# Nanobody substitutions against a bacterial MoaD/ThiS family protein

A phenylalanine stands out on one strand of the target, a bacterial MoaD/ThiS family protein, where all three binding loops (CDRs) of the starting nanobody meet its ring. The structures here are modeled, so every binding effect is a prediction rather than a measurement.

Target sequence: MVEIEVLIFGAAAMNTKADRVTVAVGVRATVRDVLVALREQHPGLRFALPNPDTGRLAVNQAFARGDHEVKAGDEVALITLLGGG

Starting nanobody: EVQLVESGGGLVQAGGSLRLFCAASGFTSGFIFSAWLRQAPGKRREWVALIYGPNVIMYADSVKDRFTISRDNAKNTVSLQMNSLKPEDTAIYFCARRSREGPALWGQGTQVTVSS

In silico complex, binder last:
């Protein structure tokens, strides 16, 4: 298991107390694996991330597809535009 | 204490345009995320537009193609160009910005009123 730090922006930041979180994922984890882990390991994000496919991850300041592998040292950000206030 | 200050709000007729600006008072280096939000009377605050790094820009569906978020790194400001304004755009507009470290900073808001 490796730890990935995820910056939290948008509606998710409004619904949690954290500006960033850490998730544990397997080696060679993809963007989708990180979204699943975010939801499972940080229940406070479920309001803004009701399933893994509703979130947008940026990797190194560009949106990334679900099958994109996240590497050590990547800047990973969860960006959600809409959600309950 | 660092605060964001919005400006450029006012009264405008439907179909008109306004440009909002957001400036920081005090220390302001390293903003990587900037957003505009709005709150209409009796409603919850909603996200309108955001910019993250050089390549990520998103808009709410209700403002897409009418509003443009821009960032000026030299002046350390973010702006929102609002075209084709509608009465339903009437709200208090807030700026939020965040560096890589620390929590988001918020402005106190600027009123935009669109008359029919």
């Amino acid at each position: 298991m490796v730890e990935i730090e995820v910056l939290i922006f948008g509606a998710a930041a409004m619904n949690t107390k954290a500006d960033r979180v850490t998730v544990a994922v397997g080696v060679r984890a993809t963007v989708r694996d990180v979204l699943v882990a975010l939801r499972e390991q940080h229940p406070g994000l479920r309001f803004a991330l009701p399933n893994p496919d509703t979130g947008r991850l940026a990797v190194n300041q560009a949106f990334a597809r679900g099958d994109h592998e996240v590497k050590a040292g990547d800047e990973v950000a969860l960006i959600t535009l809409l959600g309950g206030g | 204490e660092v605060q964001l200050v919005e400006s450029g709000g006012g009264l405008v007729q439907a179909g008109g345009s306004l440009r909002l600006f957001c400036a920081a008072s005090g220390f302001t280096s390293g903003f990587i995320f900037s957003a505009w939000l709005r709150q209409a009377p009796g409603k919850r605050r909603e996200w309108v537009a955001l910019i993250y790094g050089p390549n990520v820009i998103m808009y709410a569906d209700s403002v897409k193609d009418r509003f443009t978020i821009s960032r000026d790194n030299a002046k350390n400001t973010v702006s929102l160009q609002m075209n084709s304004l509608k009465p339903e755009d009437t709200a208090i507009y807030f700026c939020a910005r965040r560096s890589r470290e620390g929590p988001a900073l918020w402005g106190q808001g600027t009123q935009v009123t669109v008359s029919s």

Numbering runs sequentially along each chain, not by an antibody scheme. That ring is the target's Phe9, flanked by nonpolar Ile79, Leu81 and Met14 and by charged Glu5, Asp19, Arg20 and Glu75. Every substitution is in the binder, and each variant is built on and compared with the working design, the best so far.

## V56I

What is the expected effect of V56I on binding, relative to the starting nanobody?

Result: Binding is likely improved. In CDR2, Val56 rests against the target's Ala62 and Phe63. Isoleucine keeps both contacts and reaches target Ile79, so its extra carbon probably fills a little nonpolar space. The gain comes despite a lost salt bridge between binder Glu101 and target Arg20. V56I enters the working design.

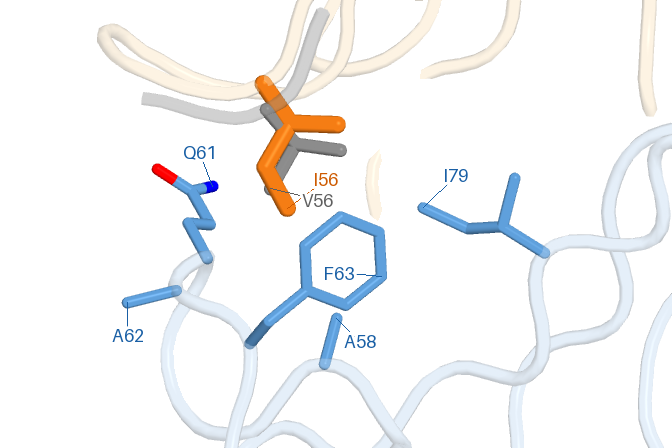
V56I near target Ala62, Phe63 and Ile79, with the old side chain gray, the new one orange and target residues blue. Here and below, any dashes link polar atoms that lie close in one sampled model; the text follows the consensus of the predictions, so the two can differ.

## E101Y

Is E101Y a predicted improvement over the working design?

Result: No, it is on par. Glu101 in CDR3 now only grazes the target's Arg20, and tyrosine makes a backbone hydrogen bond to that residue. Binder Glu46 and Arg100 also gain packing against target Gly84 and Glu75, respectively, without evident benefit. The substitution is not kept.

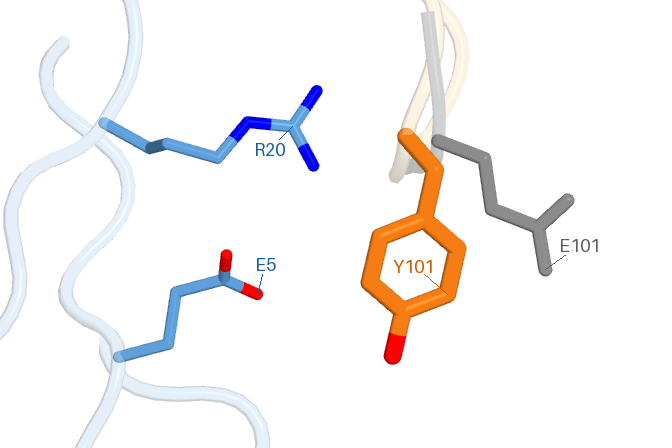
E101Y with target Glu5 and Arg20.

## Y52P

If we swap in Y52P, does the modeled binder hold the target any differently?

Result: Yes, it is predicted to hold far less well. Tyr52 in CDR2 lies against the target's Phe9, Ala58, Gln61, Ala77 and Ile79 and hydrogen-bonds to Glu75. With proline, no reliable binding arrangement emerges. Proline probably cannot fill the ring's place and may also distort the loop. Tyr52 stays.

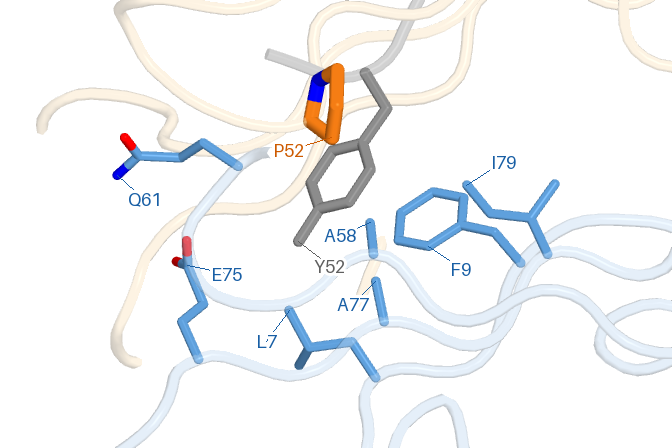
Y52P with target Phe9, Ala58, Gln61, Glu75, Ala77 and Ile79.

## G53L

Going by the prediction, is G53L something I'd regret ordering?

Result: Probably, since modeled binding gets worse. Both glycine and leucine at this CDR2 position merely brush the target's Gln61, so the contacts do not explain the decline. The loop may need glycine's backbone freedom, and Gly53 stays.

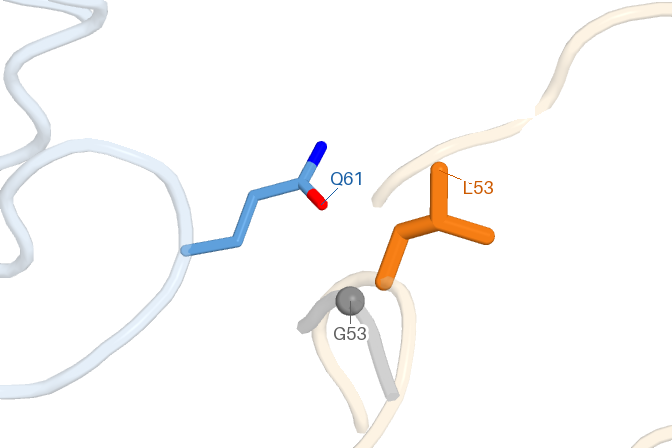
G53L beside target Gln61.

## I32L and P103Y

Would the variant with I32L and P103Y be expected to bind less well?

Result: Yes, less well. In CDR1, Ile32 lightly touches the target's Leu7, Phe9, Gln61 and Glu75, while leucine settles against Gln61 alone. In CDR3, Pro103 skims target Asp19, and tyrosine finds no lasting contact. Either substitution could be responsible, and neither is kept.

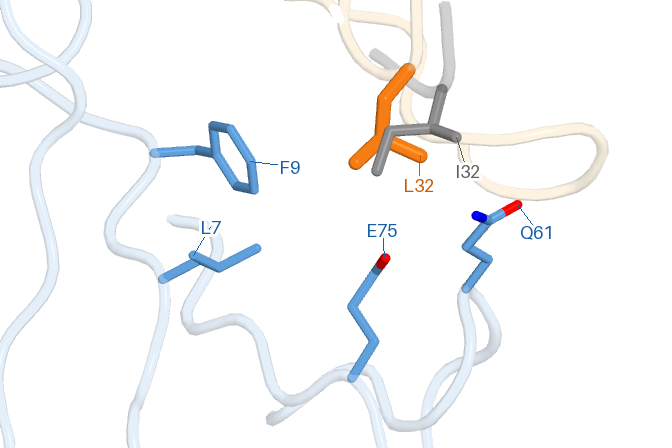
I32L with target Leu7, Phe9, Gln61 and Glu75.

## Y52H and I56Y

Is the variant with Y52H and I56Y predicted to be worse at binding?

Result: Yes, far worse. The model cannot place this binder with confidence. Histidine offers a smaller, more polar ring beside the target's Phe9, while tyrosine adds bulk where Ile56 meets target Ala62, Phe63 and Ile79. Either could disrupt CDR2 packing, and both are dropped.

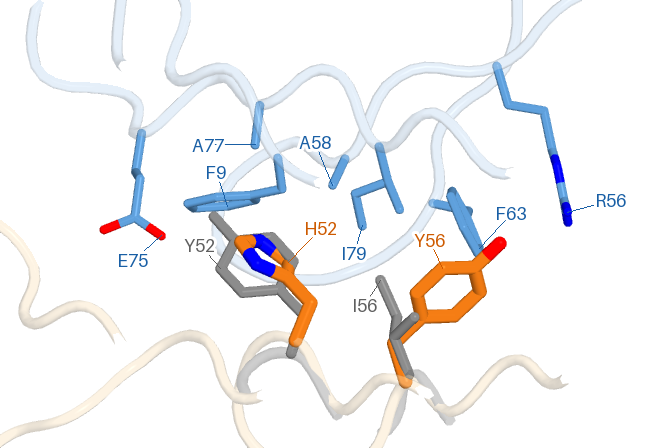
Y52H and I56Y laid onto the earlier design's pose, with target Phe9, Phe63, Glu75 and Ile79.

## Y52F and E101Y

How are Y52F and E101Y together expected to affect binding?

Result: Binding is likely much improved. Phe52 keeps all of tyrosine's packing but gives up the hydrogen bond to target Glu75. Tyr101, replacing a glutamate with little contact, now lies along the target's Glu5, Leu7 and Arg20 and hydrogen-bonds to Glu5.

In CDR1, Ile32 gains packing on target Phe9 and Gln61, and Phe33 on Gly10. Binder Ile56 leaves target Ile79, binder Met58 leaves target Phe63, and binder Arg98 is no longer close to the like charge of target Arg20.

Since E101Y alone is neutral, the gain points to Y52F or to the pairing. Removing the hydroxyl may let the ring sit more comfortably in its largely nonpolar surroundings. Both substitutions join the working design.

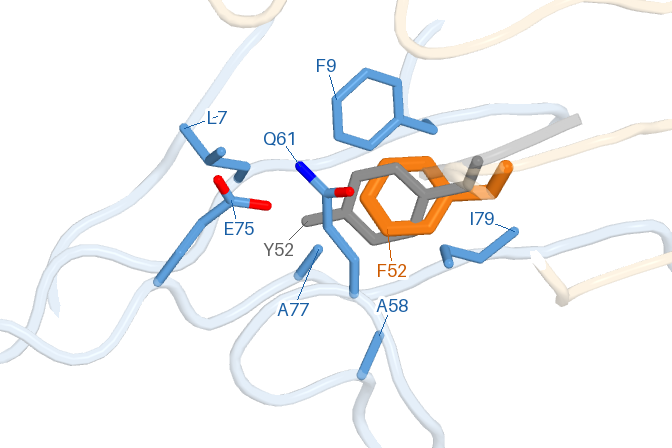
Y52F with target Phe9, Ala58, Gln61, Glu75, Ala77 and Ile79.

## Y101K

Does Y101K improve on the working design in the prediction?

Result: No, it is a step backward. Lysine retains contact with the target's Arg20 but loses Glu5 and Leu7, and binder Arg100 also comes off Leu7. Placing a positive charge beside Arg20 probably adds repulsion. Tyr101 stays.

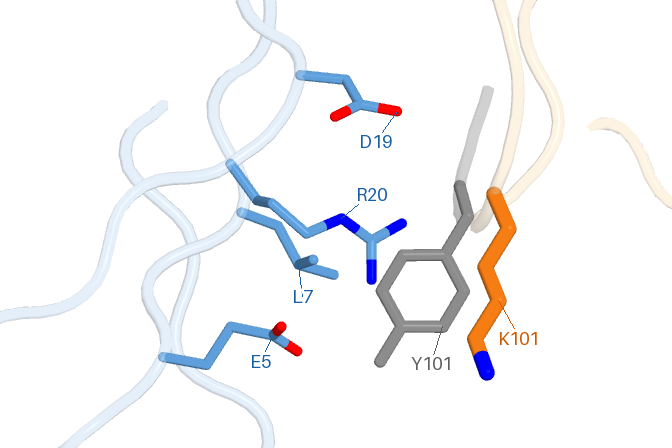
Y101K with target Glu5, Leu7, Asp19 and Arg20.

## F33K and G102S

With F33K and G102S swapped in, does the predicted grip on the target change?

Result: Yes, it is expected to weaken greatly. Phe33 covers the target's Phe9 and Gly10, whereas lysine meets only Phe9. In CDR3, Ser102 loses glycine's backbone hydrogen bond to target Asp19. The binder shifts, and its Trp47, Arg98 and Tyr101 lose interactions with target Met14, Asp19 and Glu5, respectively. The two effects cannot be separated, and neither substitution is kept.

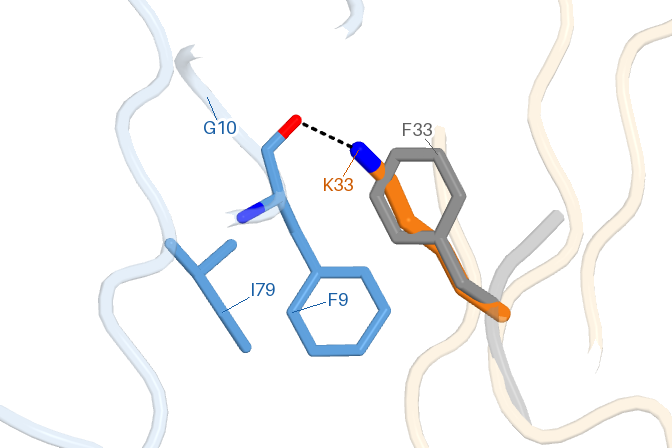
F33K with target Phe9, Gly10 and Ile79.

## F52Y and R98K

Do the predictions suggest I'd regret ordering F52Y with R98K?

Result: Probably, as computed binding gets far worse. Tyr52 restores the hydrogen bond to target Glu75. In CDR3, Arg98 hydrogen-bonds to the backbone of the target's Ile8 and Asp19; lysine trades those bonds for a salt bridge to Asp19 while still touching Phe9. Binder Phe33 also loses target Gly10. The restored hydroxyl and the lost backbone bonds may both contribute, so Phe52 and Arg98 remain without either being singled out.

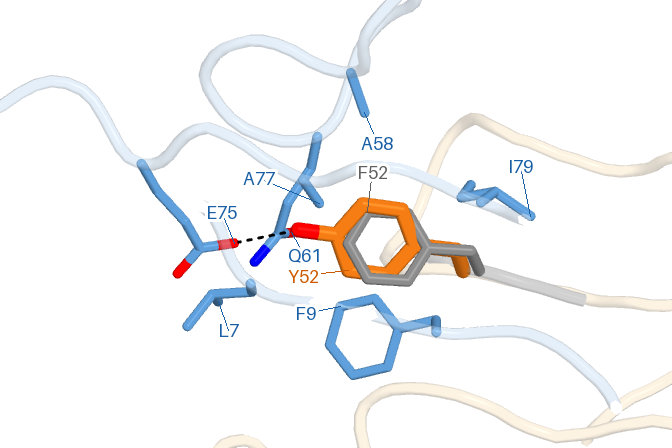
F52Y with target Phe9, Gln61, Glu75 and Ile79.

## Y101W

Would Y101W bind less well than the working design, according to the model?

Result: Yes, it is predicted to bind less well. Tryptophan keeps the target's Leu7 and Arg20 but loses Glu5. The larger ring may unsettle CDR3: binder Arg100 leaves target Leu7, and binder Gly102 loses its backbone bond to target Asp19, although Arg98 gains a salt bridge there. The variant is set aside.

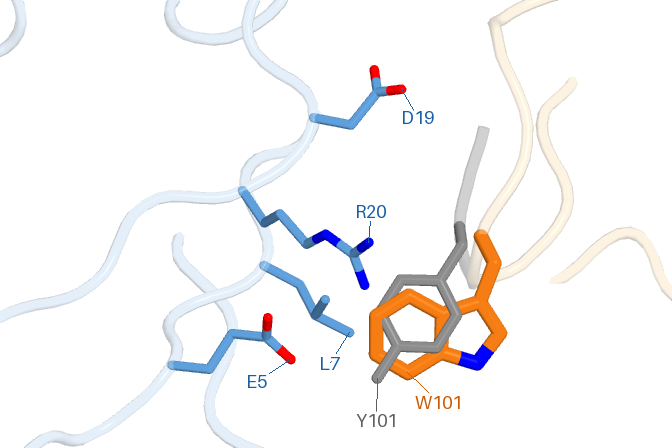
Y101W with target Glu5, Leu7, Asp19 and Arg20.

## Y101D

Is Y101D worse at binding in the prediction?

Result: Yes, far worse. Aspartate forms a salt bridge with the target's Arg20 but abandons Glu5 and Leu7. Binder Arg98 ends up near the like charge of Arg20, Gly102 loses its bond to target Asp19, and Ile32 leaves target Gln61. The new ion pair apparently cannot offset these disturbances, and Tyr101 remains.

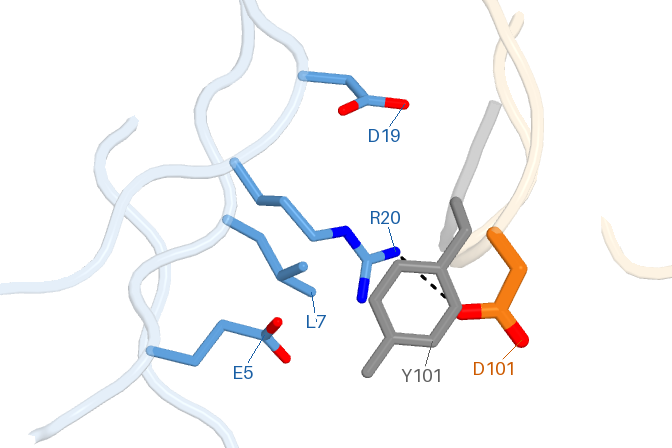
Y101D with target Glu5, Leu7, Asp19 and Arg20.

## I56W

What binding outcome is expected for I56W?

Result: Binding is likely severely impaired. Isoleucine touches the target's Ala62 and Phe63. Tryptophan gives up Ala62 and spreads across target Arg56, Leu57, Ala58, Phe63 and Ile79, while the binder's framework Trp47 loses target Ala11. Despite its wider reach, the ring may be too large for the binder to seat properly. Ile56 stays.

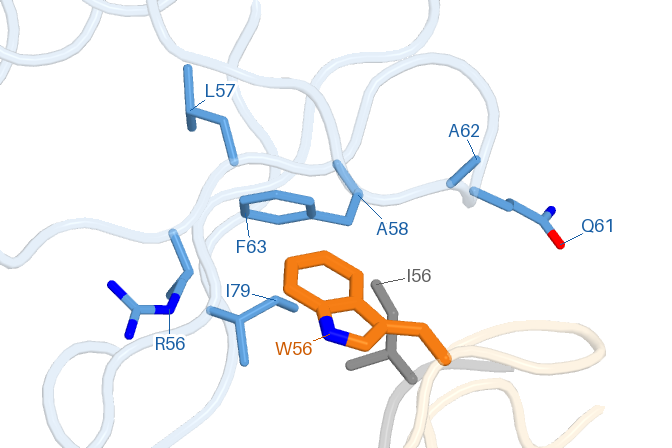
I56W with target Arg56, Leu57, Ala58, Ala62, Phe63 and Ile79.

## R98Q

Is R98Q expected to be an improvement?

Result: No, predicted binding declines. Glutamine still touches the target's Phe9 and hydrogen-bonds to the backbone of Ile8, adding Gly10, but it loses both the backbone bond and the packing at Asp19. Arginine's long, charged side chain seems better suited to spanning Ile8 and Asp19. It is retained.

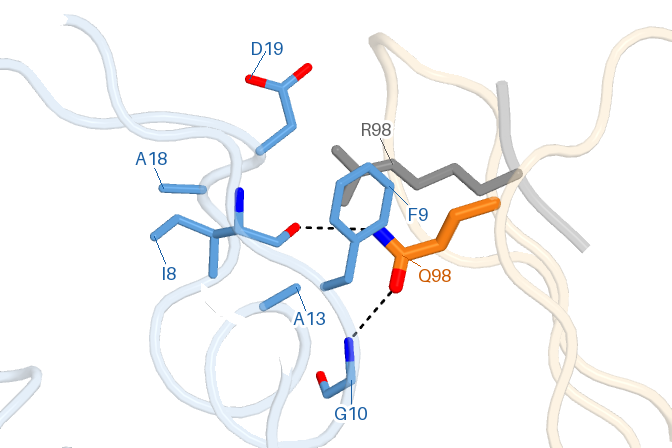
R98Q with target Ile8, Phe9, Gly10 and Asp19.

## Y101I

If Y101I goes in, is the binder expected to hold on any differently?

Result: Not really; the predicted hold is about the same. Isoleucine rests only against the target's Arg20, giving up Glu5 and Leu7, with no other contacts changing. Tyrosine's hydrogen bond therefore looks dispensable, and an uncharged side chain that leaves the loop undisturbed may be enough. The working design keeps Tyr101.

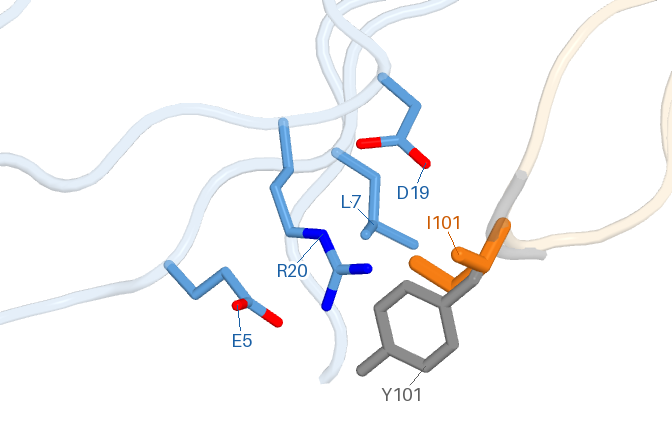
Y101I with target Glu5, Leu7, Asp19 and Arg20.

## G53D

Is G53D an order I'd regret, judging by modeled binding?

Result: Probably, because predicted binding falls sharply. Like glycine, aspartate hardly meets the target's Gln61, so the contacts again offer no explanation. With leucine also unfavorable, the likely inference is that this part of CDR2 has little tolerance for a side chain. Gly53 remains.

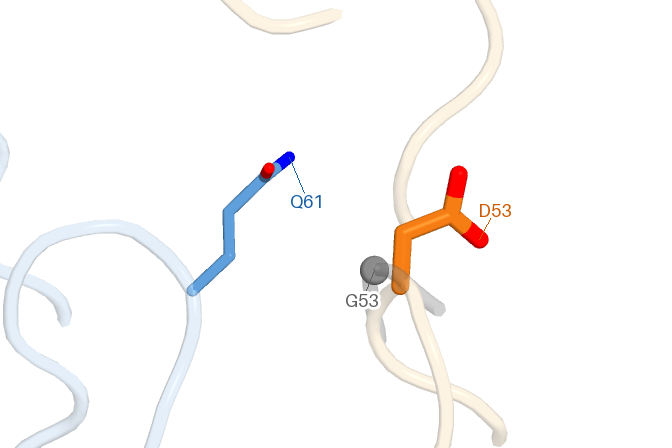
G53D beside target Gln61.

## Y59L

Would Y59L be predicted to bind less well?

Result: No, about as well. Tyrosine and leucine at this CDR2 position both make only glancing contact with the target's Leu81, which suggests a peripheral role. The substitution is not adopted.

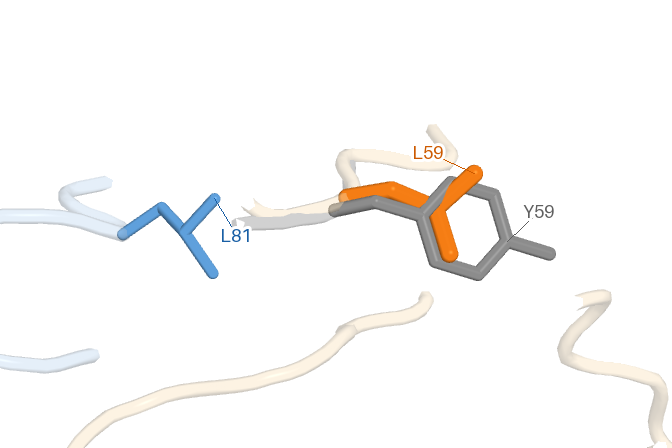
Y59L beside target Leu81.

## F33N and Y101L

Is modeled binding worse with F33N and Y101L?

Result: Yes, far worse. Asn33 keeps the target's Phe9 but loses Gly10, and Leu101 gives up target Glu5 and Leu7 and scarcely reaches Arg20. The binder shifts, bringing framework Leu37 and Arg45 onto target Met14, while Ile32 leaves target Phe9 and Gln61 and Arg98 loses its bond to target Ile8. The resemblance to the F33K variant casts suspicion on losing Phe33, but neither variant isolates that change. Both substitutions are dropped.

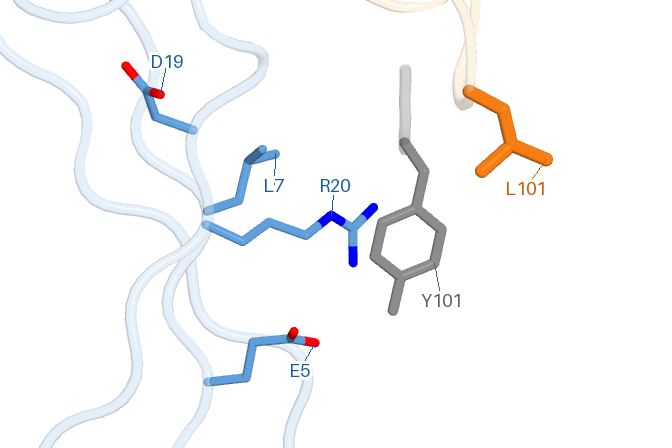
Y101L with target Glu5, Leu7, Asp19 and Arg20.

## What the target asks of a binder

Which design comes out best?

It carries Y52F, V56I and E101Y, and is predicted to bind far better than the starting nanobody, with a confidently modeled interface.

Final sequence: EVQLVESGGGLVQAGGSLRLFCAASGFTSGFIFSAWLRQAPGKRREWVALIFGPNIIMYADSVKDRFTISRDNAKNTVSLQMNSLKPEDTAIYFCARRSRYGPALWGQGTQVTVSS

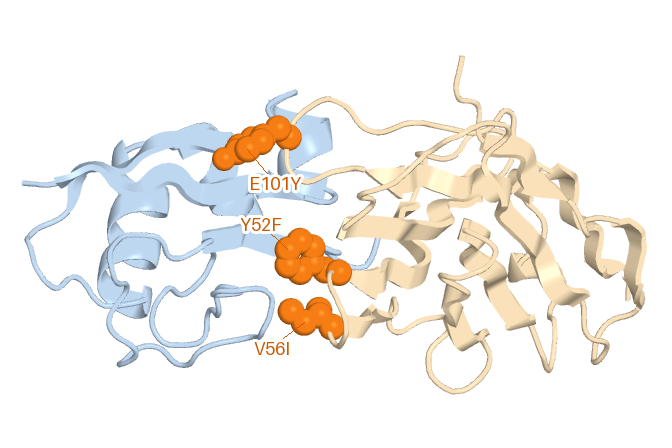
The final complex, with the target pale blue, the binder pale orange and side chains that differ from the start as orange spheres.

What do the predictions favor?

They favor nonpolar cover around the target's Phe9, supplied by binder Ile32, Phe33 and Phe52, the last also reaching target Ala58, Ala77 and Ile79. At binder position 56, they prefer a compact isoleucine against target Ala62 and Phe63. Binder Trp47, Leu50, Met58 and Trp106 cover the patch formed by target Met14, Ile79 and Leu81, though no variant tests them.

On the polar side, they favor binder Arg98 bonding to the backbone of target Ile8 and Asp19, and tyrosine or isoleucine at binder position 101 beside target Arg20. The best design also pairs binder Arg100 with target Glu75 and bonds the backbone of binder Gly102 to target Asp19.

They disfavor proline at binder position 52, leucine or aspartate at 53, tryptophan at 56, glutamine at 98, and lysine, aspartate or tryptophan at 101. Polar replacements for Phe33 are suspect, on evidence from paired substitutions only. On this surface, an added salt bridge or wider contact is no promise of better predicted binding, especially when neighboring interactions are lost.